# Notebook: nanobody variants against a cAMP-binding protein

The target is a cAMP-binding protein from Cyanophyceae, and the binder is a nanobody.

Target sequence: MYSTNRPVNSSFSQNPNNTSSSSLPQRLFTRREVIPPRNDVLWRIERGAVRTLTWSEDGAFITLGYWGPGDLVGYPLSRVKPYQIECLTSVEVSVLPPQMWHQDVEALVSHIQQSEELLSIVHRKPISLRLWQFLVWLSEKFGREVEQGKLIDLNVTHQEMAEVLNTTRVTVTRLLQQFEDEQALVRHKRRIIIRLPNKDGRK

Starting nanobody: QVQLVESGGGLVQAGGSLRLSCAASGSLADADSAGWYRQAPGKQRELVAAIDSDDRTLYADSVKGRFTLSRDNAKNTVYLQMNSLKPEDTAVYYCNVRYDDLYWGQGTQVTVSS

Structure prediction before any mutation:
């Protein structure tokens, strides 16, 4: 039984007994697109990044997590309502039906670990430490080494940072400027390069 | 300390249109979000539409495709364009704007006659 919404080639859609990830149905999404609200599958991210989010009754968006290649996301992993999975880049996912979930236990464990790590970060005080720890966490998850330090290879807006850190966009903007003035980070276009650890005096 | 003033309400026949405006005394460019809520007699206040500073929008299912929320940071104004109005849209409409705190307007009455 095939669960994809679009035609696939016969070798892909007709052979579910192949257990490799290349045999799973694939879906492509574009930036800002919402992944369909399916209760019967998980999505494995093959390329790109998404965020999971909810919103309050007063209309504020709340980011629950950031997810990238190798991660599992999906409605079955959350009891939060309302709930959406929004694409932050172009995204390619594999569709995992329930009978395949046990084959990706490491990704399920990782999902829990990352959720708790982010929960720990968003409770830190003061807000400057919270933002800094979040930027370091992003650099570890989505970063790559460049000459000036560690580039966060994901464009996260100040509003999106505010939505995960439970603060305001203006506060995020101010603190990022303070970190740049202290030479703890540099900004290249709309990307952030973390200048670890010589700038903050940690060794 | 931010004051919000709604306008544009009134009486309209079913199928008609209205445009609500909400003028903020503070800089709307510094706000994290803005929205419209409504309260009909005997009912709780409900979200109609909200927009964040990245222009992501939310709409209640009952108004999707009929209402459009927008904002003009230069005029410090949030708009709600309401088309294809129905009698069940009759309510007092309130705007809000979120900075550190959430600020509310006094409300504007919308009445849709059949």
């Amino acid at each position: 039984m095939y669960s994809t919404n679009r035609p696939v080639n016969s070798s892909f859609s007709q052979n579910p007994n192949n257990t490799s990830s290349s045999s799973l149905p694939q879906r492509l999404f574009t930036r800002r697109e919402v992944i369909p609200p399916r209760n019967d599958v998980l999505w494995r991210i093959e390329r790109g990044a998404v965020r999971t989010l909810t919103w309050s009754e007063d209309g504020a968006f709340i980011t629950l997590g950031y997810w990238g290649p190798g991660d599992l996301v999906g409605y079955p992993l959350s009891r939060v309502k309302p709930y959406q999975i929004e694409c932050l880049t172009s995204v390619e996912v594999s569709v995992l039906p329930p009978q395949m979930w046990h084959q990706d236990v490491e990704a399920l464990v990782s999902h829990i670990q990352q959720s708790e790590e982010l929960l720990s970060i968003v409770h830190r005080k003061p807000i400057s430490l919270r933002l800094w720890q979040f930027l370091v966490w992003l650099s570890e998850k989505f970063g790559r080494e460049v000459e000036q330090g560690k580039l966060i290879d994901l464009n996260v807006t100040h509003q999106e940072m505010a939505e995960v850190l439970n603060t305001t966009r203006v506060t995020v903007t101010r603190l990022l400027q303070q970190f740049e003035d202290e030479q703890a980070l540099v900004r290249h276009k709309r990307r952030i390069i973390i200048r670890l650890p010589n700038k903050d005096g940690r060794k | 300390q931010v004051q919000l003033v709604e306008s544009g309400g009134g009486l309209v026949q079913a199928g008609g249109s209205l445009r609500l405006s909400c003028a903020a005394s503070g800089s709307l460019a510094d706000a994290d979000s803005a929205g419209w809520y409504r309260q009909a007699p005997g009912k709780q206040r409900e979200l109609v539409a909200a927009i964040d500073s990245d222009d992501r929008t939310l709409y209640a299912d009952s108004v999707k495709g009929r209402f459009t929320l927008s904002r003009d940071n230069a005029k410090n104004t949030v708009y709600l364009q309401m088309n294809s109005l129905k009698p069940e849209d009759t309510a007092v409409y309130y705007c809000n704007v979120r900075y550190d705190d959430l600020y509310w307007g006094q409300g504007t009455q919308v009445t849709v006659s059949s």

Every structure and every outcome below was computed by a model; none was measured in a laboratory.

## 1. D52S

The first variant carried the mutation D52S in CDR2 of the starting nanobody (residues are counted sequentially along each chain, not by an antibody scheme). Predicted binding was weaker, so the starting design remained the best design so far. D52 had packed against the target's F61 and Q159, with its negative charge close to that of the target's E163. S52 kept only the F61 contact. Nearby, the binder's R56 gained a salt bridge with E163, but A50 and L58 both lost their packing on the target's G59. The likely reason is size: serine removed the awkward charge but was too short to hold on to Q159.

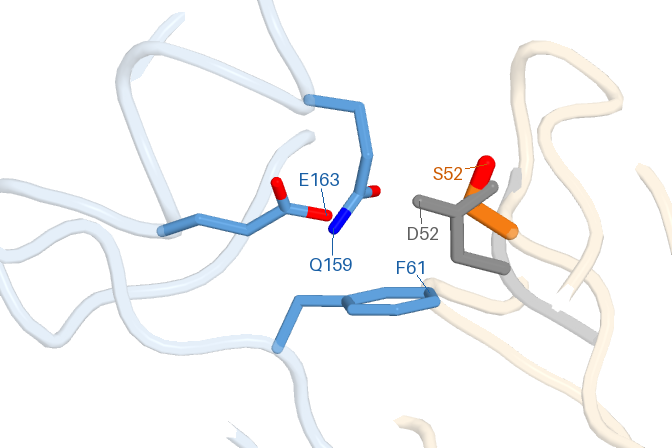
Close-up of D52S, with the old side chain in gray, the new one in orange and the target's F61, Q159 and E163 in blue. The close-ups each come from a single predicted structure, whose polar contacts are dashed; the text follows the consensus of the predictions, so the two can differ.

## 2. D32G

This variant placed the mutation D32G in CDR1 of the starting design. The modelled interface deteriorated badly, and the starting design was kept. D32 had packed on the target's T168 and R169, and its side chain had hydrogen-bonded to the backbone of R169. With G32 the model could not place the binder reliably, so there were no new contacts to interpret. Glycine has no side chain with which to make that hydrogen bond or to offer a negative charge near the positive R169, which probably accounts for much of the predicted loss.

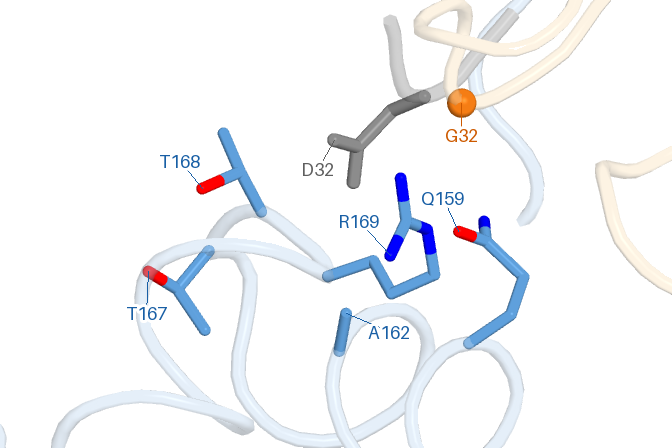
Close-up of D32G, with the target's Q159, A162, T167, T168 and R169.

## 3. L58M

The mutation L58M, in CDR2, was made on the starting design. Predicted binding was stronger, and this variant became the best design so far. L58 had packed on the target's W55, G59 and F61; M58 kept W55 and F61 but gave up G59. Other binder residues gained contacts: Y37 packed on the target's E57, L47 packed on W55, and the side chain of N96 hydrogen-bonded to the backbone of D58. Methionine is hydrophobic like leucine but more flexible, which may have let it settle against the aromatic pair while its neighbors moved closer.

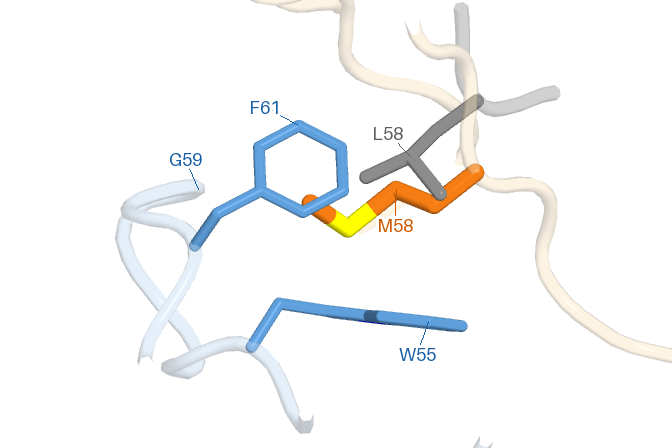
Close-up of L58M, with the target's W55, G59 and F61.

## 4. S53T

S53T, a CDR2 mutation, was tested on the design carrying M58. It brought a large predicted loss, and the M58 design stayed in place. S53 had hydrogen-bonded to the target's Q159 and R169 and packed against both. T53 left the model without a dependable placement of the binder, so the fate of those bonds could not be read. Threonine still has a hydroxyl and adds only a methyl group, which suggests that there was little spare room at this position.

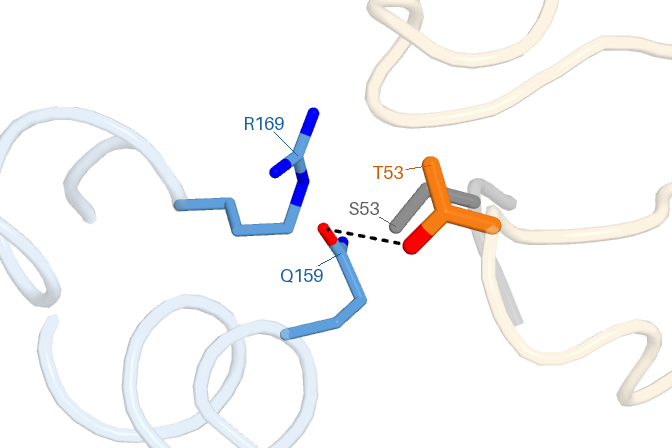
Close-up of S53T, with the target's Q159 and R169.

## 5. L102F

Here the mutation was L102F, in CDR3, again on the M58 design. Predicted binding was reduced, and the best design so far did not change. The residue itself kept its partner: both L102 and F102 packed on the target's D58. The differences lay around it. The binder's N96 lost its hydrogen bond to the backbone of D58, and R98 lost its salt bridge with the same residue, while the backbone of D30 gained a hydrogen bond to the target's R169. The larger aromatic ring may have disturbed the CDR3 contacts beside it.

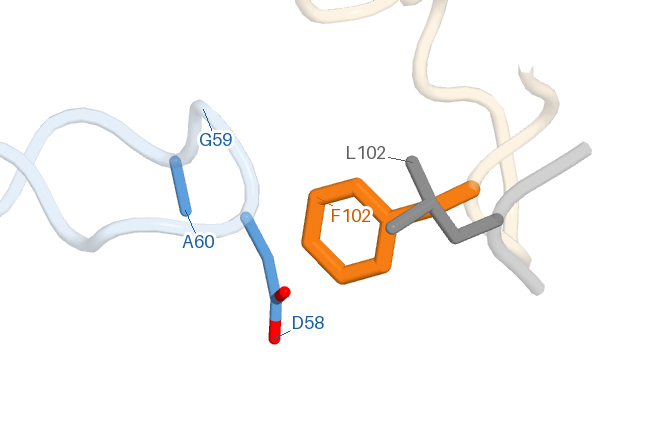
Close-up of L102F, with the target's D58, G59 and A60.

## 6. D54Q

The next variant introduced D54Q in CDR2 of the M58 design. The mutation was expected to hurt binding severely, and it was not carried forward. D54 had hydrogen-bonded to the target's T157, packed on T157 and Q159, and made a backbone hydrogen bond to R32. It also sat close to the target's E160, a like charge. Q54 gave no trustworthy pose. Removing a negative charge near E160 might have been expected to help, so the old contacts do not fully explain the result; glutamine's extra length is one possible cause.

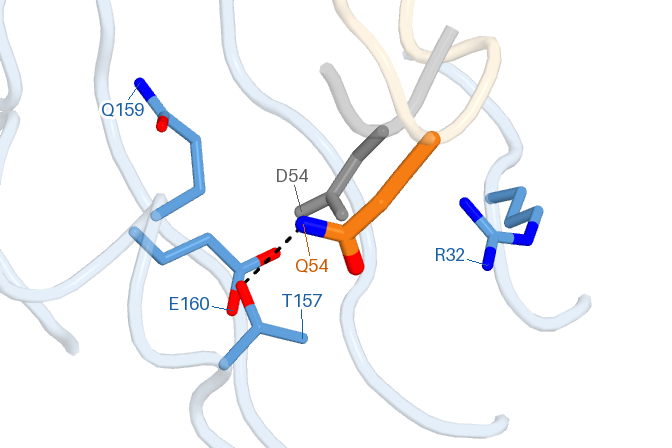
Close-up of D54Q, with the target's R32, T157, Q159 and E160.

## 7. S53Q

Position 53 in CDR2 was changed again, this time by the mutation S53Q on the M58 design. The modelled interface deteriorated sharply, and S53 was retained. The serine's hydrogen bonds and packing with the target's Q159 and R169 were again the contacts at stake, and again the model found no placement it could trust. Glutamine is polar and able to hydrogen-bond, but it is much longer than serine. As with T53, added bulk is the likeliest problem.

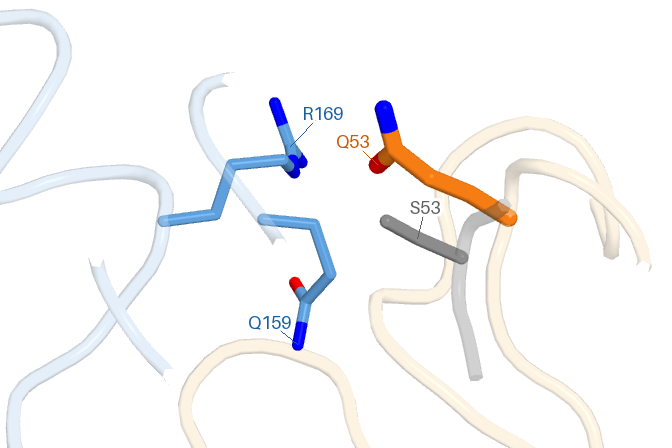
Close-up of S53Q, with the target's Q159 and R169.

## 8. R98F

R98F replaced a charged CDR3 residue of the M58 design with an aromatic one. Predicted binding was much weaker, and the best design so far was unchanged. R98 had formed a salt bridge with the target's D58, hydrogen-bonded to that residue's backbone and packed on A60. F98 made only marginal contact with the target's T168. The binder's Y37 and N96 also lost their hydrogen bonds to the backbone of D58. Phenylalanine carries no charge to pair with the aspartate, which probably explains much of the loss.

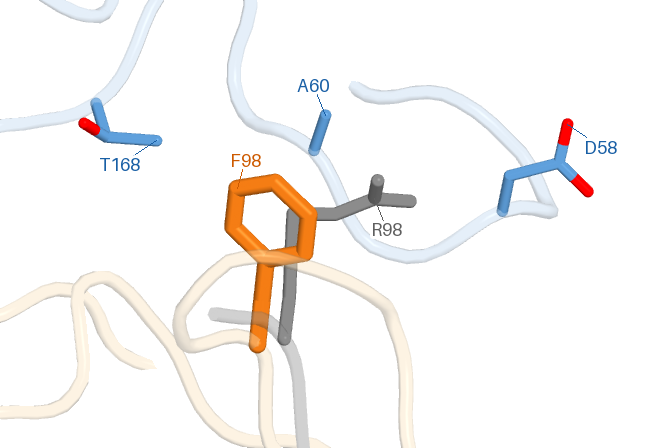
Close-up of R98F, with the target's D58, A60 and T168.

## 9. R56N

The mutation R56N, in CDR2, was made on the M58 design. A predicted loss followed, and R56 was kept. The arginine had formed salt bridges with the target's E86 and E160 and packed on R32, R51, E86 and E160, despite lying near the like charges of R32 and R51. N56 kept just one direct contact, a hydrogen bond to R32. Elsewhere, Y37 lost its packing on the target's E57, and N96 lost its hydrogen bond to the backbone of D58. Asparagine relieved the repulsion but could not replace the salt bridges, which seem to have mattered more.

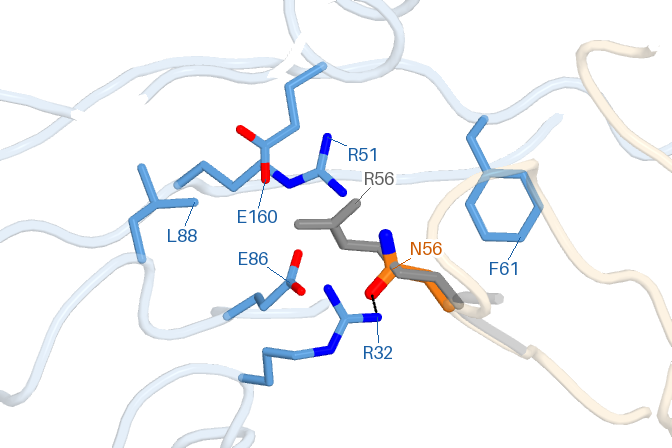
Close-up of R56N, with the target's R32, R51, F61, E86, L88 and E160.

## 10. Y99W

This variant exchanged one CDR3 aromatic for another, Y99W, on the M58 design. Predicted binding was weaker, so Y99 stayed. The tyrosine had only grazed the target's T168, and W99 had no lasting contact with the target at all. Such a small change at the interface does not explain the result, and its cause remains open.

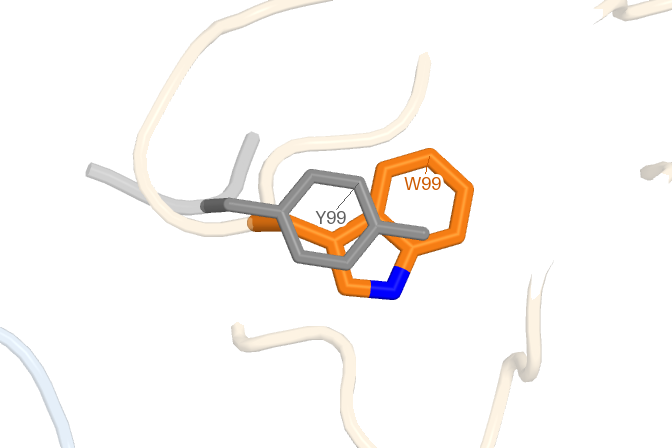
Close-up of Y99W, where no target residue is close enough to be drawn.

## 11. D32N

CDR1 position 32 was revisited with the mutation D32N on the M58 design. The modelled interface deteriorated, and D32 was retained. N32 kept the side-chain hydrogen bond to the backbone of the target's R169 and the packing on T168, and its own backbone gained a hydrogen bond to Q159. In CDR3, however, N96 lost its hydrogen bond to the backbone of D58, and L102 lost its packing there. Since the main bond survived, the missing negative charge near R169 is a plausible reason, in line with D32G.

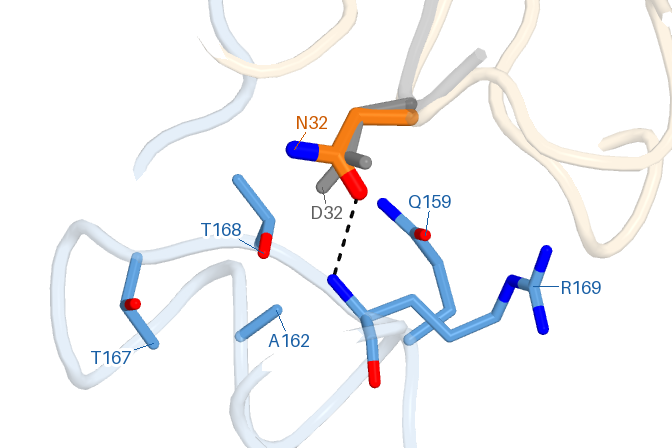
Close-up of D32N, with the target's Q159, A162, T167, T168 and R169.

## 12. D52N

The mutation D52N returned to CDR2 position 52, on the M58 design. Predicted binding was far stronger, and the variant with N52 and M58 became the best design so far. N52 kept the packing on the target's F61 and Q159, and where D52 had faced E163 as a like charge, N52 hydrogen-bonded to it. The binder's R56 gained a hydrogen bond to the backbone of the target's R32, and the backbone of T57 gained one to Q84. Y37 lost its packing on D58, and D54 lost its backbone bond to R32. Asparagine is close to aspartate in size but neutral, so it probably turned a repulsion into an attraction without giving up reach.

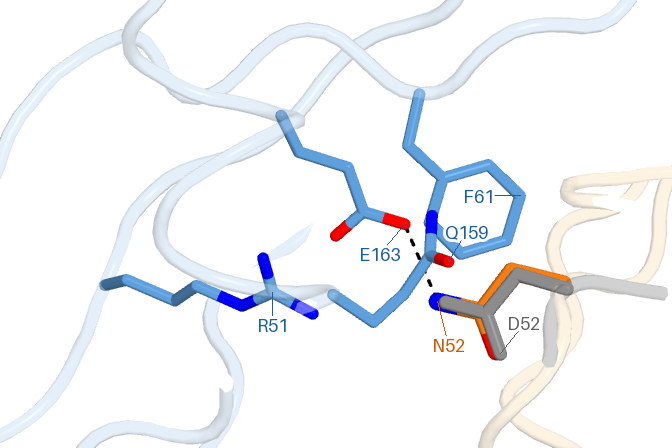
Close-up of D52N, with the target's R51, F61, Q159 and E163.

## 13. M58Y

M58Y was then made in CDR2 of the design carrying N52 and M58. Predicted binding was reduced, and M58 was kept. The methionine had packed on the target's L53, T54, W55, F61 and Q84; Y58 packed on W55 and P82 only. The binder's L47 and A50 lost their packing on W55, and Y37 lost a hydrogen bond to the backbone of E57. D32 gained contacts with the target's Q159 and R169, evidently without making up the difference. Tyrosine is bulkier and more rigid than methionine, and probably fitted this hydrophobic patch less well.

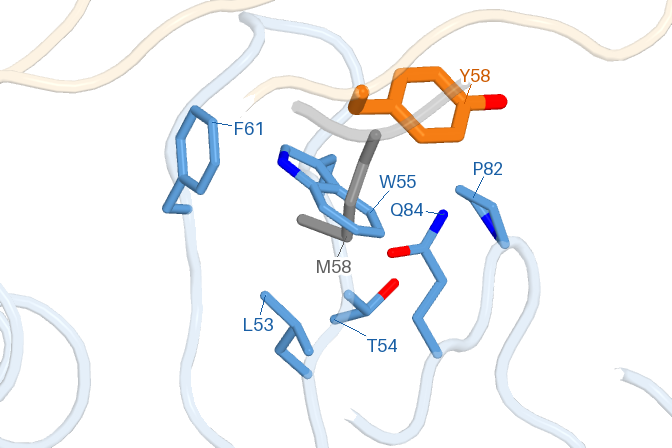
Close-up of M58Y, with the target's L53, T54, W55, F61, P82 and Q84.

## 14. N52Y

The mutation N52Y, in CDR2, was tested on the same N52 and M58 design. It caused a large predicted loss, and N52 stayed. The asparagine had packed on the target's F61 and Q159 and hydrogen-bonded to E163. With Y52 the model settled on no reliable pose. Tyrosine is polar at its tip but far larger than asparagine, so size is the likely obstacle.

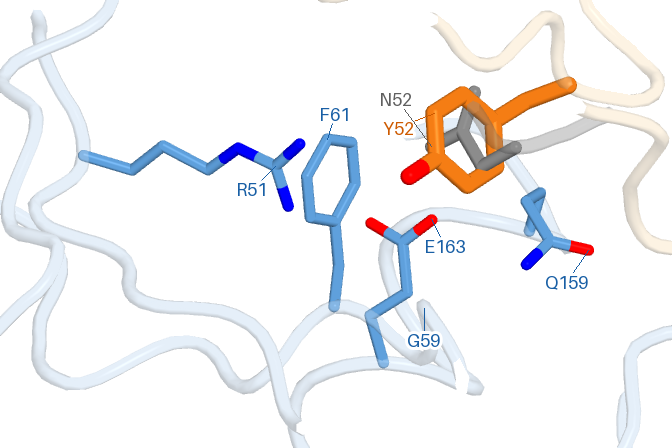
Close-up of N52Y, with the target's R51, G59, F61, Q159 and E163.

## 15. Y59N

Y59N, at the CDR2 residue next to M58, was made on the N52 and M58 design. Predicted binding was essentially unchanged, and Y59 was kept. Both the tyrosine and the asparagine made only slight contact with the target's W55 and P82. A side chain so lightly engaged would be expected to matter little.

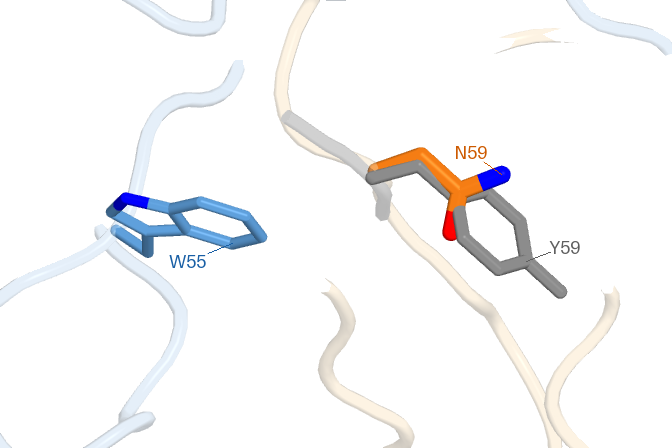
Close-up of Y59N, with the target's W55.

## The final design

The overall best was the variant with D52N and L58M, whose predicted binding was far stronger than that of the starting design.

Final nanobody: QVQLVESGGGLVQAGGSLRLSCAASGSLADADSAGWYRQAPGKQRELVAAINSDDRTMYADSVKGRFTLSRDNAKNTVYLQMNSLKPEDTAVYYCNVRYDDLYWGQGTQVTVSS

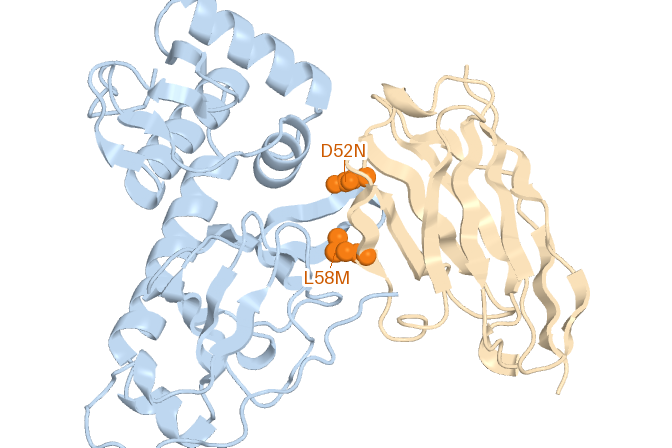
The whole final complex, with the target in pale blue, the binder in pale orange and the side chains that differ from the start as orange spheres.

## What this target wants from a binder

The predictions favor a binder that meets this site mainly through CDR2, with support from CDR1 and CDR3. At position 52, they favor a neutral, polar side chain of asparagine's size, able to reach the target's Q159 and E163. Aspartate brought a like charge, serine fell short, and tyrosine was probably too large.

Position 53 calls for a small hydroxyl side chain beside the target's Q159 and R169; even threonine was predicted to be costly. Position 54 favored aspartate over glutamine, though only that one swap was tried and its cause is uncertain.

Position 56 needs a long, positive side chain to reach the target's acidic E86. Position 58 suits a flexible hydrophobic one against W55 and F61: methionine was predicted to do better than either leucine or tyrosine.

In CDR1, a negative charge at position 32 is favored near the target's R169. In CDR3, a positive charge at position 98 pairs with the target's D58, and leucine at 102 was preferred to phenylalanine. Tyrosine at 99 was preferred to tryptophan for reasons the contacts do not show, while position 59 tolerated a change.

The things to avoid are negative charge facing E163, extra bulk at positions 52 and 53, and the loss of the charged residues at 32, 56 and 98. A29, Y37, L47, T57 and N96 also touch the target in the final model, but they were never mutated, so their own importance remains untested.